# Swapping residues in a nanobody against ferredoxin-thioredoxin reductase

The target was the catalytic chain of ferredoxin-thioredoxin reductase.

Target sequence: MIESYSDSFVAMKKFAETYAKRTNTFFCNDLSITQIVLEGLAKHKDEYGAPLCPCRHYDDKSEEVASTYWNCPCVPMRERKECHCMLFLTKDNEFAGSSQTL

Starting nanobody (numbered sequentially, not by an antibody scheme): EVQLLESGGGLVQPGGSLRLSCAASGFTFRIYYMSWVRQAPGKGPEWVSGIDRYGDYSYYADSVKGRFTISRDNSKNTLYLQMNSLRAEDTAVYYCARSIIGSGVDNIDYRGQGTLVTVSS

A model of the two together, with the target as the first chain:
């Protein structure tokens, strides 16, 4: 069987590639981290209906999804390019790679 | 080789305190979400506490809130758990664990050998 990716993963990958280019940010220099984060976003999208940030703990994920603040791209990322998952890194970040595609 | 080495466990009376440490090596510690997971005899693993890569946000299971404090020192590659007001139900093997994404035992990609905490009068 060929390895398959869910529809939600494919959507998250496309979103992330587009958003990185739009915001002039880059994926981690270790793309396995990028892969893991996209899988976490896809899982949250499937389970809770929105791509809630996977790199935080929540007492109630449904409530956090409803509040929208941590739904990717989260408010900290939109306002100040602060990504807690290292998915979108500014070029001066020591862990930023050169890639905007996975 | 990735290593997480827990220490600080032992026998303590109810109401007592212990401080657990976890020494990390073989990976870039400061990029990982770190957590403590415990496993009591005959039970499945239970997530206890987690902390983000920068130490800015700390999280706790309801059963330990107000009694336990997680912290990390990224310059020393070390994770800590201060456990106060210990109870018999806190008896377990405590594991240091890492993940790229957030909390929960399902997200752990590596955990240490554990340190035994026994709370008994």
């Amino acid at each position: 069987m060929i390895e398959s990716y869910s529809d939600s993963f494919v959507a998250m990958k496309k979103f992330a590639e587009t958003y990185a280019k739009r915001t002039n940010t880059f994926f981690c220099n270790d793309l396995s981290i990028t892969q893991i984060v996209l899988e976490g976003l896809a899982k949250h999208k499937d389970e809770y209906g929105a791509p809630l940030c996977p790199c935080r703990h929540y007492d109630d994920k449904s409530e956090e999804v409803a509040s929208t603040y941590w739904n990717c791209p989260c408010v900290p990322m939109r306002e100040r390019k602060e990504c807690h998952c290292m998915l979108f890194l500014t070029k001066d970040n020591e862990f930023a790679g050169s890639s905007q595609t996975l | 080789e990735v290593q997480l080495l827990e220490s600080g466990g032992g026998l303590v009376q109810p109401g007592g305190s212990l401080r657990l440490s976890c020494a990390a090596s073989g990976f870039t510690f400061r990029i990982y979400y770190m957590s403590w997971v415990r496993q009591a005899p005959g039970k499945g693993p239970e997530w206890v506490s987690g902390i983000d890569r920068y130490g800015d946000y700390s999280y706790y299971a309801d059963s330990v809130k107000g009694r336990f404090t997680i912290s990390r020192d990224n310059s020393k590659n070390t994770l800590y758990l201060q456990m106060n007001s210990l109870r018999a139900e806190d008896t377990a093997v405590y594991y240091c664990a890492r993940s790229i994404i957030g909390s929960g035992v399902d997200n752990i990609d590596y955990r240490g050998q554990g340190t035994l905490v026994t709370v008994s009068s």

Every structure and every shift in binding described here came from prediction, not measurement.

## 1. I31->V + Y59->R

The affinity of the I31->V + Y59->R variant was estimated to be far below that of its parent, the starting nanobody. In CDR1, I31 had rested against target M86 and F95, while Y59 in CDR2 had hydrogen-bonded to target R56 and leaned on target H57. The variant could not be placed reliably, so its contacts were unknown. Valine has less reach, and arginine may have been repelled by target R56, but neither swap was tested alone. Both were dropped.

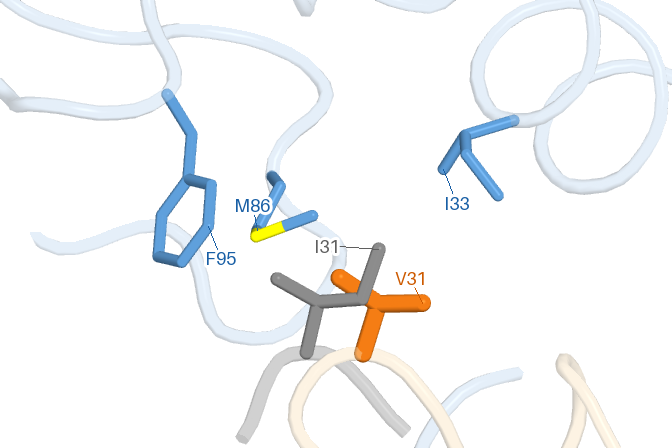
I31->V beside target I33, M86 and F95, with the old side chain gray, the new one orange and target residues blue. These views use one predicted model apiece and draw its polar contacts as dashes; a bond that most other predictions lack is treated as absent in the text.

## 2. S58->T + I101->L

Set against the parent, S58->T + I101->L came out better in predicted binding. Binder position 58 made no lasting contact as either serine or threonine. In CDR3, I101 had touched target I36, V37, P54 and C55, and leucine kept all but the cysteine. Its different branching may have fitted this nonpolar patch more comfortably, although an indirect effect of T58 could not be excluded. This variant became the parent.

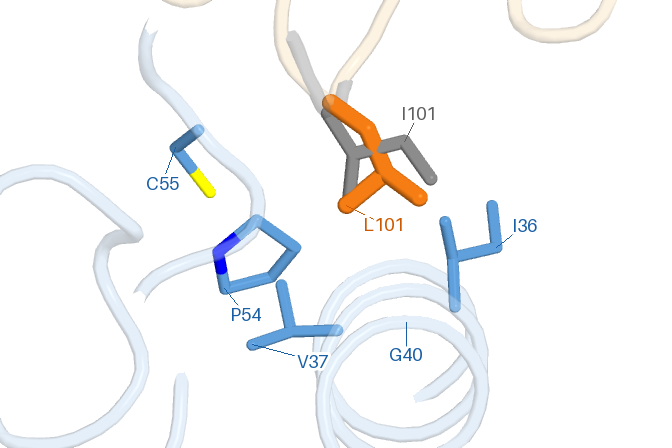
I101->L among target I36, V37, G40, P54 and C55.

## 3. Y33->F + G102->W

Binding was modelled for Y33->F + G102->W, and the pair hurt it. Binder Y33 had only grazed target C55 and H57, whereas phenylalanine settled against the cysteine. W102 kept glycine's backbone hydrogen bond to target P54, lay against target R56 and H57, and hydrogen-bonded to that histidine.

Elsewhere, binder S103 lost its hydrogen bond to target H57, and binder K65 lost its salt bridge to target D59. The bulky indole may have gained its contacts at the expense of others. The parent stayed.

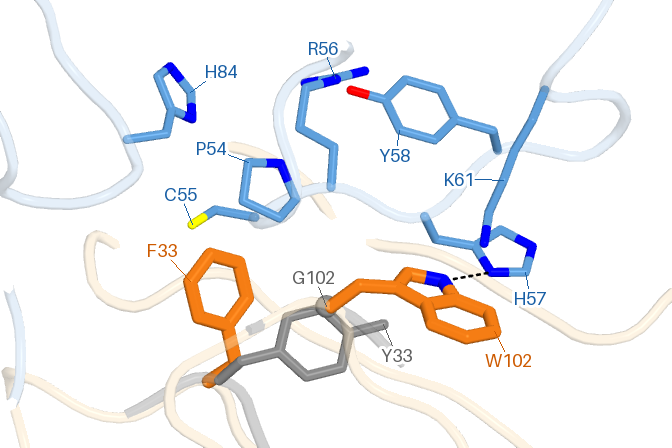
G102->W and Y33->F near target P54, C55, R56, H57 and H84.

## 4. Y57->W + Y59->F

The predicted consequence of Y57->W + Y59->F was much weaker binding. Binder W57 kept tyrosine's contact with target H84 and also reached target R56. F59 still met target H57 but, lacking a hydroxyl, gave up the hydrogen bond to target R56. The binder's K65 salt bridge disappeared too. Extra aromatic surface apparently did not repay these polar losses, and neither swap was kept.

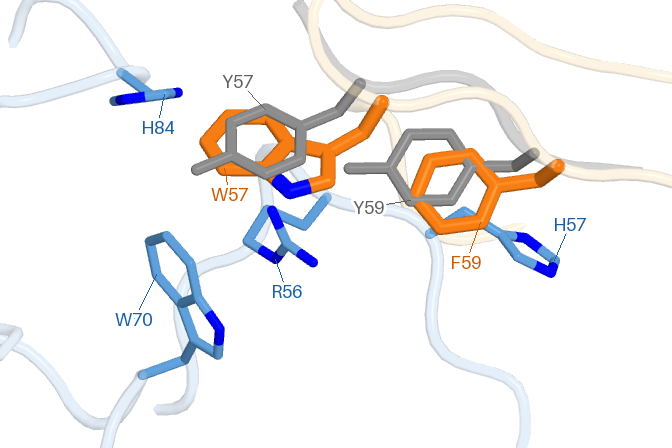
Y57->W and Y59->F with target R56, H57, W70 and H84.

## 5. G102->M

Owing to G102->M, the complex was predicted to weaken. The backbone bond to target P54 survived, and methionine added contacts with target C55, R56 and H57. Binder Y33 also came to rest on target C55 and hydrogen-bonded to the backbones of target C55 and H84, while binder S103 lost its hydrogen bond to target H57. With so much gained, the contacts did not readily explain the decline. The parent kept its glycine.

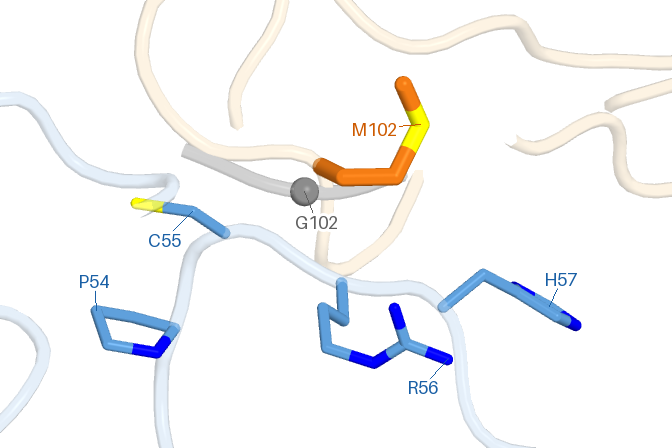
G102->M alongside target P54, C55, R56 and H57.

## 6. R53->K + Y57->S + Y59->R

The calculations indicated that R53->K + Y57->S + Y59->R strongly disfavored complex formation. In the parent, R53 had hydrogen-bonded to the backbone of target H84 and touched target M86, Y57 had lain against target H84, and Y59 had engaged target R56 and H57. No trustworthy arrangement emerged for the variant. Removing the aromatic rings while altering R53 plausibly stripped too much from CDR2, and the set was discarded.

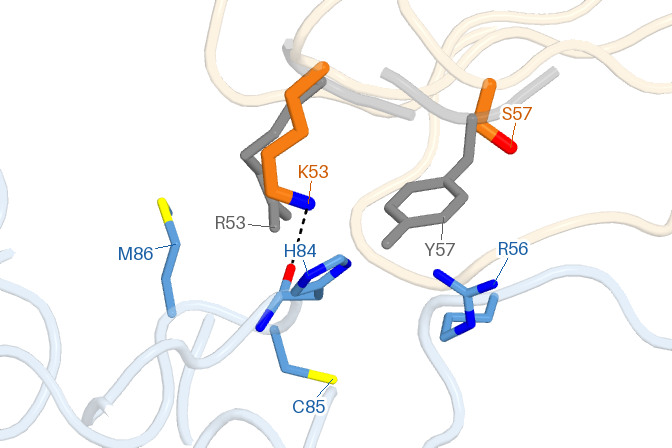
R53->K and Y57->S near target R56, H84, C85 and M86.

## 7. R53->F + I100->G + G102->W

For R53->F + I100->G + G102->W, the estimated affinity fell far short of the parent's. The binding geometry was too uncertain to read. Phenylalanine could not have supplied arginine's hydrogen bond to target H84, and glycine had no side chain to replace I100 against target I33 and I36. W102 had also featured in the setback of step 3. Any of these could have contributed, and the parent was unchanged.

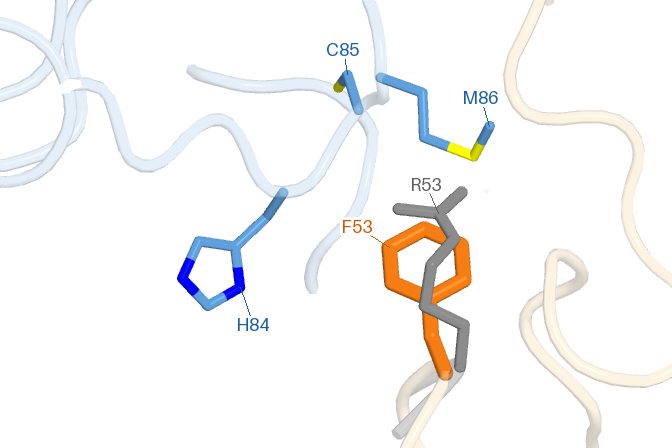
R53->F near target H84, C85 and M86, with the variant overlaid on the parent's pose.

## 8. R53->Y + Y59->F + S103->N

Compared with the parent, R53->Y + Y59->F + S103->N was computed to bind far worse. Each replaced residue had made a hydrogen bond: R53 to the backbone of target H84, Y59 to target R56, and S103 to target H57. Disturbing them together was a plausible cause, but there was no dependable model of the complex to check it against. Nothing was carried forward.

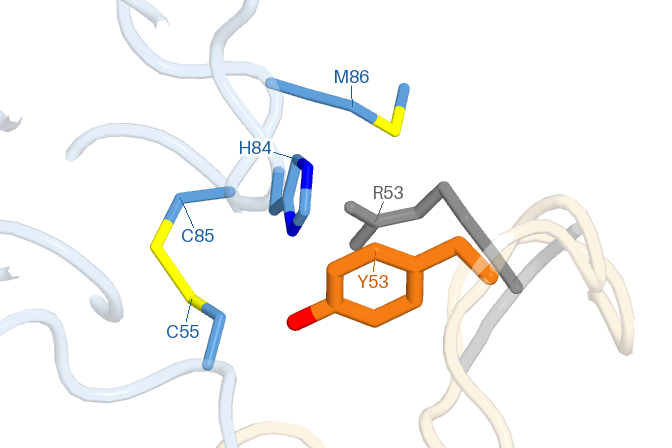
R53->Y with target C55, H84, C85 and M86.

## 9. S103->V

When S103->V was evaluated alone, it badly hurt predicted binding. Serine had both touched and hydrogen-bonded to target H57, and valine kept only the touch. New contacts from binder Y33 to target C55, including a hydrogen bond to its backbone, and from binder Y57 to target R56 did not compensate. Either the missing hydroxyl or valine's branched bulk might have been responsible. The swap was rejected.

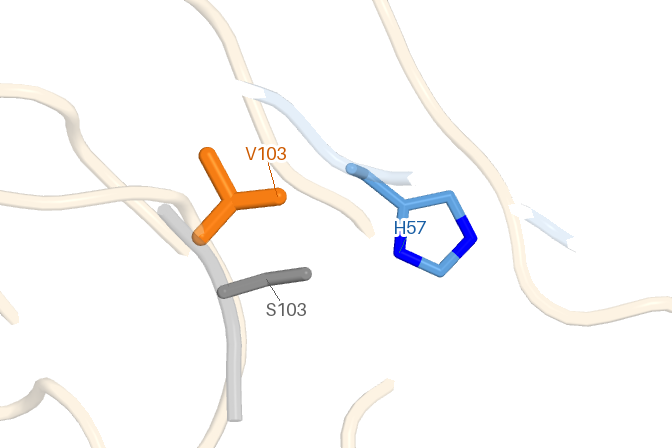
S103->V next to target H57.

## 10. S103->G

The computed effect of S103->G was stronger binding. Glycine also gave up the hydrogen bond to target H57, and it merely brushed target R56 and H57. Losing the hydroxyl was therefore unlikely to be the whole explanation for step 9. More likely, this part of CDR3 benefited from extra room or from a backbone shape that glycine adopts easily and valine resists. G103 entered the parent.

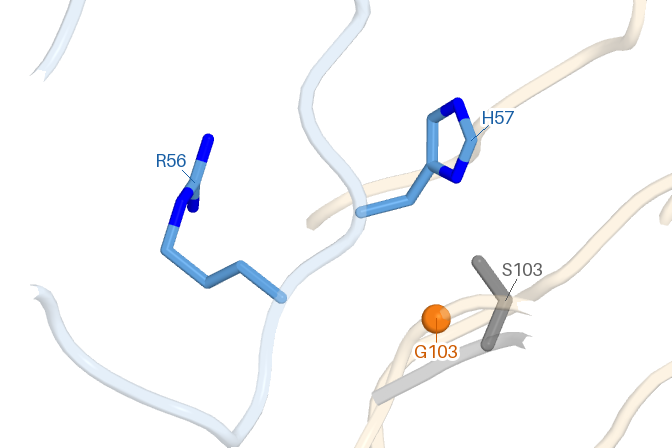
S103->G next to target R56 and H57.

## 11. I31->M + Y33->I + I100->V

With I31->M + Y33->I + I100->V, the modelled complex grew stronger. M31 kept the contacts with target M86 and F95, and the shorter V100 still reached target I33 and I36. The clearest difference was at binder position 33, where isoleucine sat against target C55, which tyrosine had only skimmed. A closer nonpolar fit was a reasonable reading, though no single swap could be credited. All three passed into the parent.

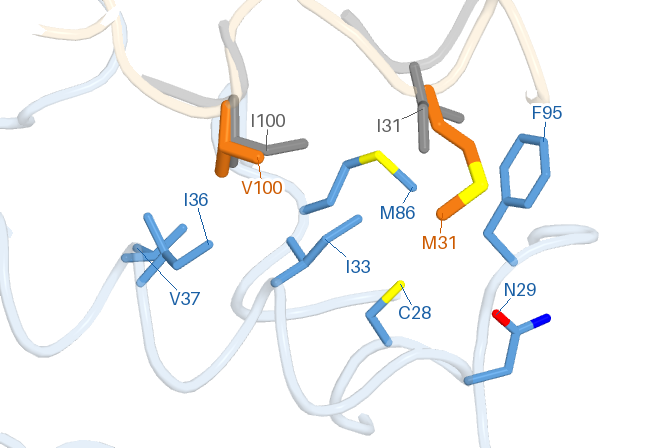
I31->M and I100->V with target residues including I33, I36, V37, M86 and F95.

## 12. D52->L + Y59->E

According to the calculations, D52->L + Y59->E made complex formation less favorable. In CDR2, L52 pressed against target H84, which aspartate had hardly reached. E59 stayed in contact with target R56 and H57, trading tyrosine's hydrogen bond for a salt bridge to the arginine and a hydrogen bond to the histidine's backbone. Binder M31 also picked up target I33.

These contacts did not explain the loss. One possibility was that pulling water away from glutamate cost more than the salt bridge returned. The parent stood.

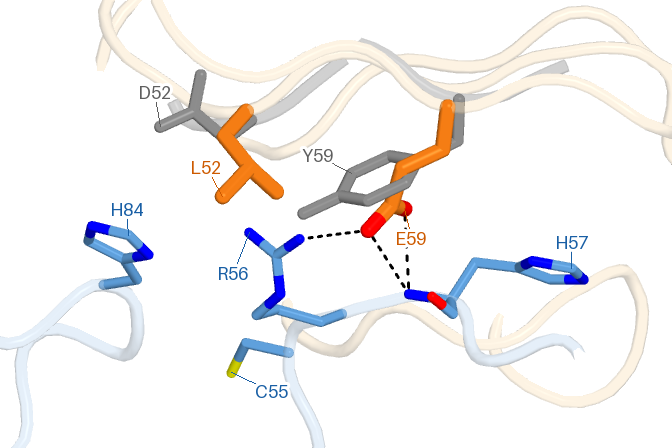
Y59->E and D52->L around target C55, R56, H57 and H84.

## 13. R53->H + G102->M

The R53->H + G102->M variant was estimated to have higher affinity than the parent. H53 kept the contact with target M86 but lost arginine's contact with target C85 and its hydrogen bond to target H84. Next door, binder Y54 gained a hydrogen bond to target E94. M102 again stretched across target C55, R56 and H57 while keeping the backbone bond to target P54.

The same methionine had been unfavorable in step 5. Its value may have depended on H53 or on intervening swaps such as S103->G and Y33->I, or histidine may have supplied the gain. The pair was carried forward.

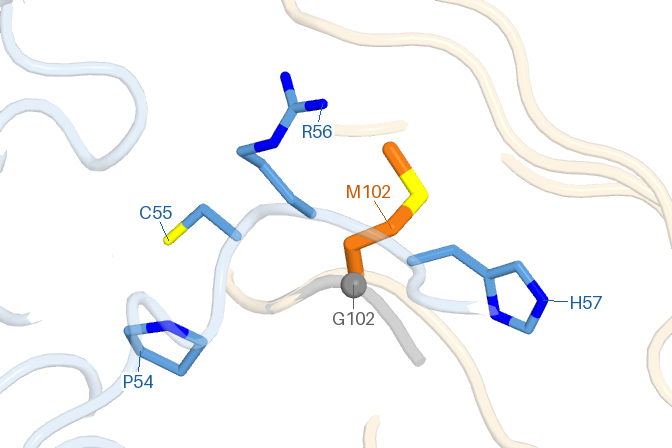
G102->M with target P54, C55, R56 and H57.

## 14. H53->R + M102->F

Measured against the parent's prediction, H53->R + M102->F came out worse. Arginine recovered its hydrogen bond to the backbone of target H84, but binder Y54 lost its bond to target E94, suggesting a trade-off between these neighbors. F102 met the same target residues as methionine had. This step could not separate the two swaps, and both were dropped.

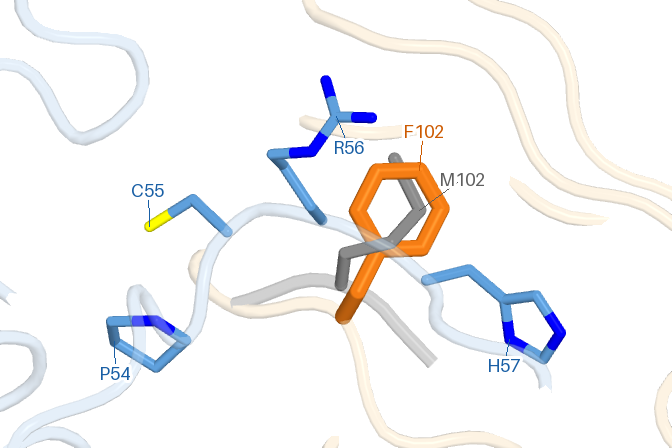
M102->F in the double variant, beside target P54, C55, R56 and H57.

## 15. M102->F

Binding was then computed for M102->F alone, which reduced it. Phenylalanine retained the backbone bond to target P54 and the contacts with target C55, R56 and H57. However, binder Y59 no longer rested on target R56. Binder D62 also ceased to sit close to the like-charged target D59, which should have helped if anything. The rigid ring probably fitted less well than flexible methionine, so M102 stayed.

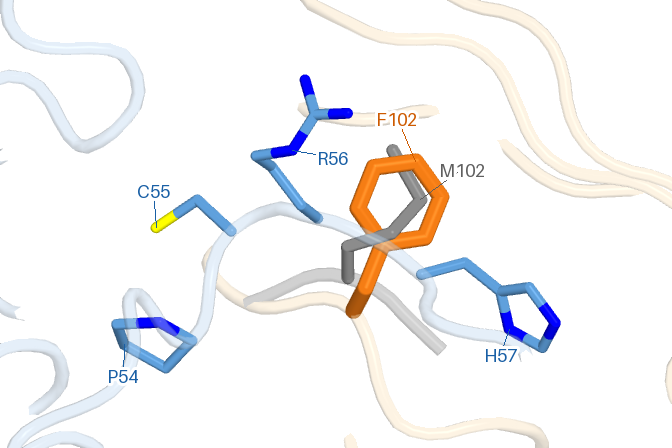
M102->F as a single swap, beside target P54, C55, R56 and H57.

## 16. Y54->G + M102->F

Y54->G + M102->F resulted in weaker predicted binding. G54 had no stable contact to replace tyrosine's hydrogen bond to target E94. As in step 15, binder Y59 stopped leaning on target R56 and binder D62 was no longer close to target D59, and this time the binder's K65 salt bridge went too. Because F102 was unfavorable by itself, the separate cost of removing Y54 remained unclear. The parent was retained.

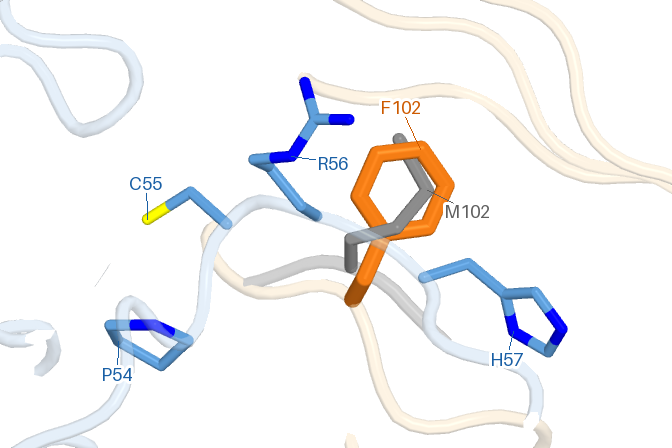
M102->F with neighboring target P54, C55, R56 and H57.

## 17. T28->L

After T28->L, the complex was expected to hold about as well as before. Both threonine and leucine lay against target F95 from this CDR1 position. The larger, greasier side chain found no additional partner, consistent with a tolerant spot. The parent kept T28.

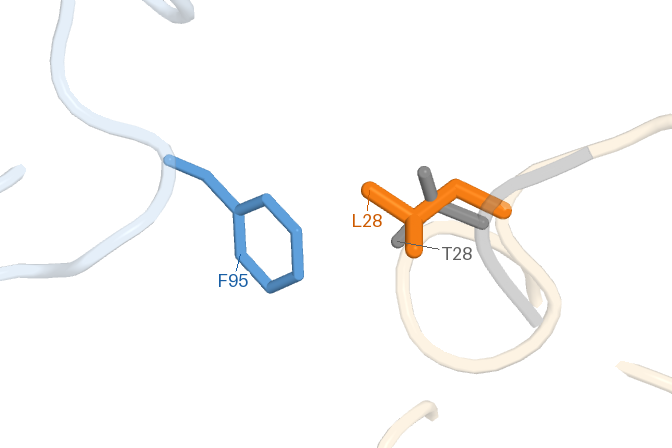
T28->L beside target F95.

## 18. M31->A + M102->G

The calculations indicated that M31->A + M102->G worked against complex formation. Alanine still touched target F95, as M31 had. Glycine preserved the backbone bond to target P54 but gave up the side-chain contacts with target C55, R56 and H57. That suggested M102 was useful in this background, although shrinking binder residue 31 could also have mattered. Neither swap was adopted.

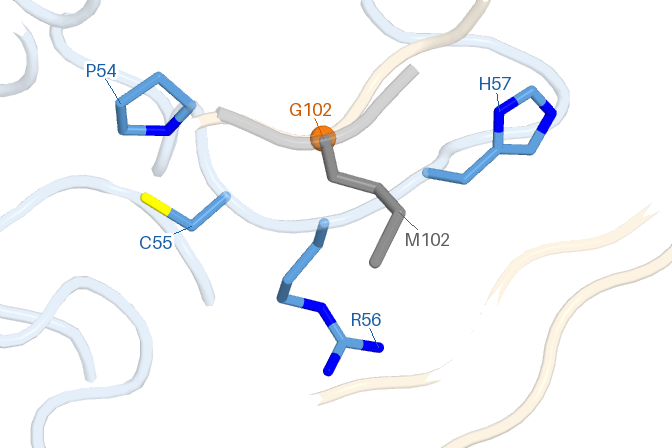
M102->G near target P54, C55, R56 and H57.

## The final design and what this target wants

The best design was the one from step 13, predicted to bind far better than the start and modelled with a confident interface. It carried I31->M + Y33->I + R53->H + S58->T + I100->V + I101->L + G102->M + S103->G.

Final sequence: EVQLLESGGGLVQPGGSLRLSCAASGFTFRMYIMSWVRQAPGKGPEWVSGIDHYGDYTYYADSVKGRFTISRDNSKNTLYLQMNSLRAEDTAVYYCARSVLMGGVDNIDYRGQGTLVTVSS

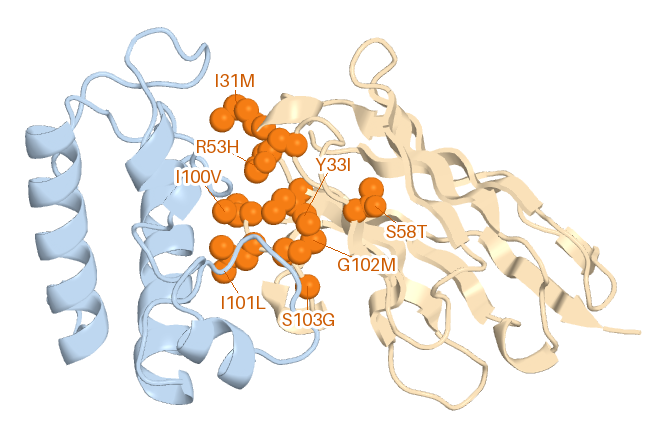
The whole final complex, with the target pale blue, the binder pale orange and side chains that differ from the start as orange spheres.

The predictions favored aliphatic side chains over the target's nonpolar surface: binder V100 and L101 across target I33, I36, V37 and P54, binder I33 on target C55, and binder M31 on target F95. Binder position 102 held target P54 through its backbone. In the later background it did best as flexible methionine lying along target C55, R56 and H57, with glycine next to it at 103.

Around that core, the favored binder combined aromatic and polar contacts. Y59 hydrogen-bonded to target R56 and shared target H57 with framework W47, Y57 rested on target H84, and H53 met target M86. Binder R30 and Y54 engaged target E94 through a salt bridge and a hydrogen bond respectively, while K65 paired with target D59.

The clearest things to avoid in the binder were valine at 103 and phenylalanine at 102, each unfavorable alone. Every variant that put tryptophan at 102 or replaced Y57 or Y59 also fared worse, though always alongside other swaps. Added contacts were an unreliable guide, and the predictions favored keeping those CDR2 tyrosines while giving CDR3 moderately sized nonpolar side chains and room at position 103.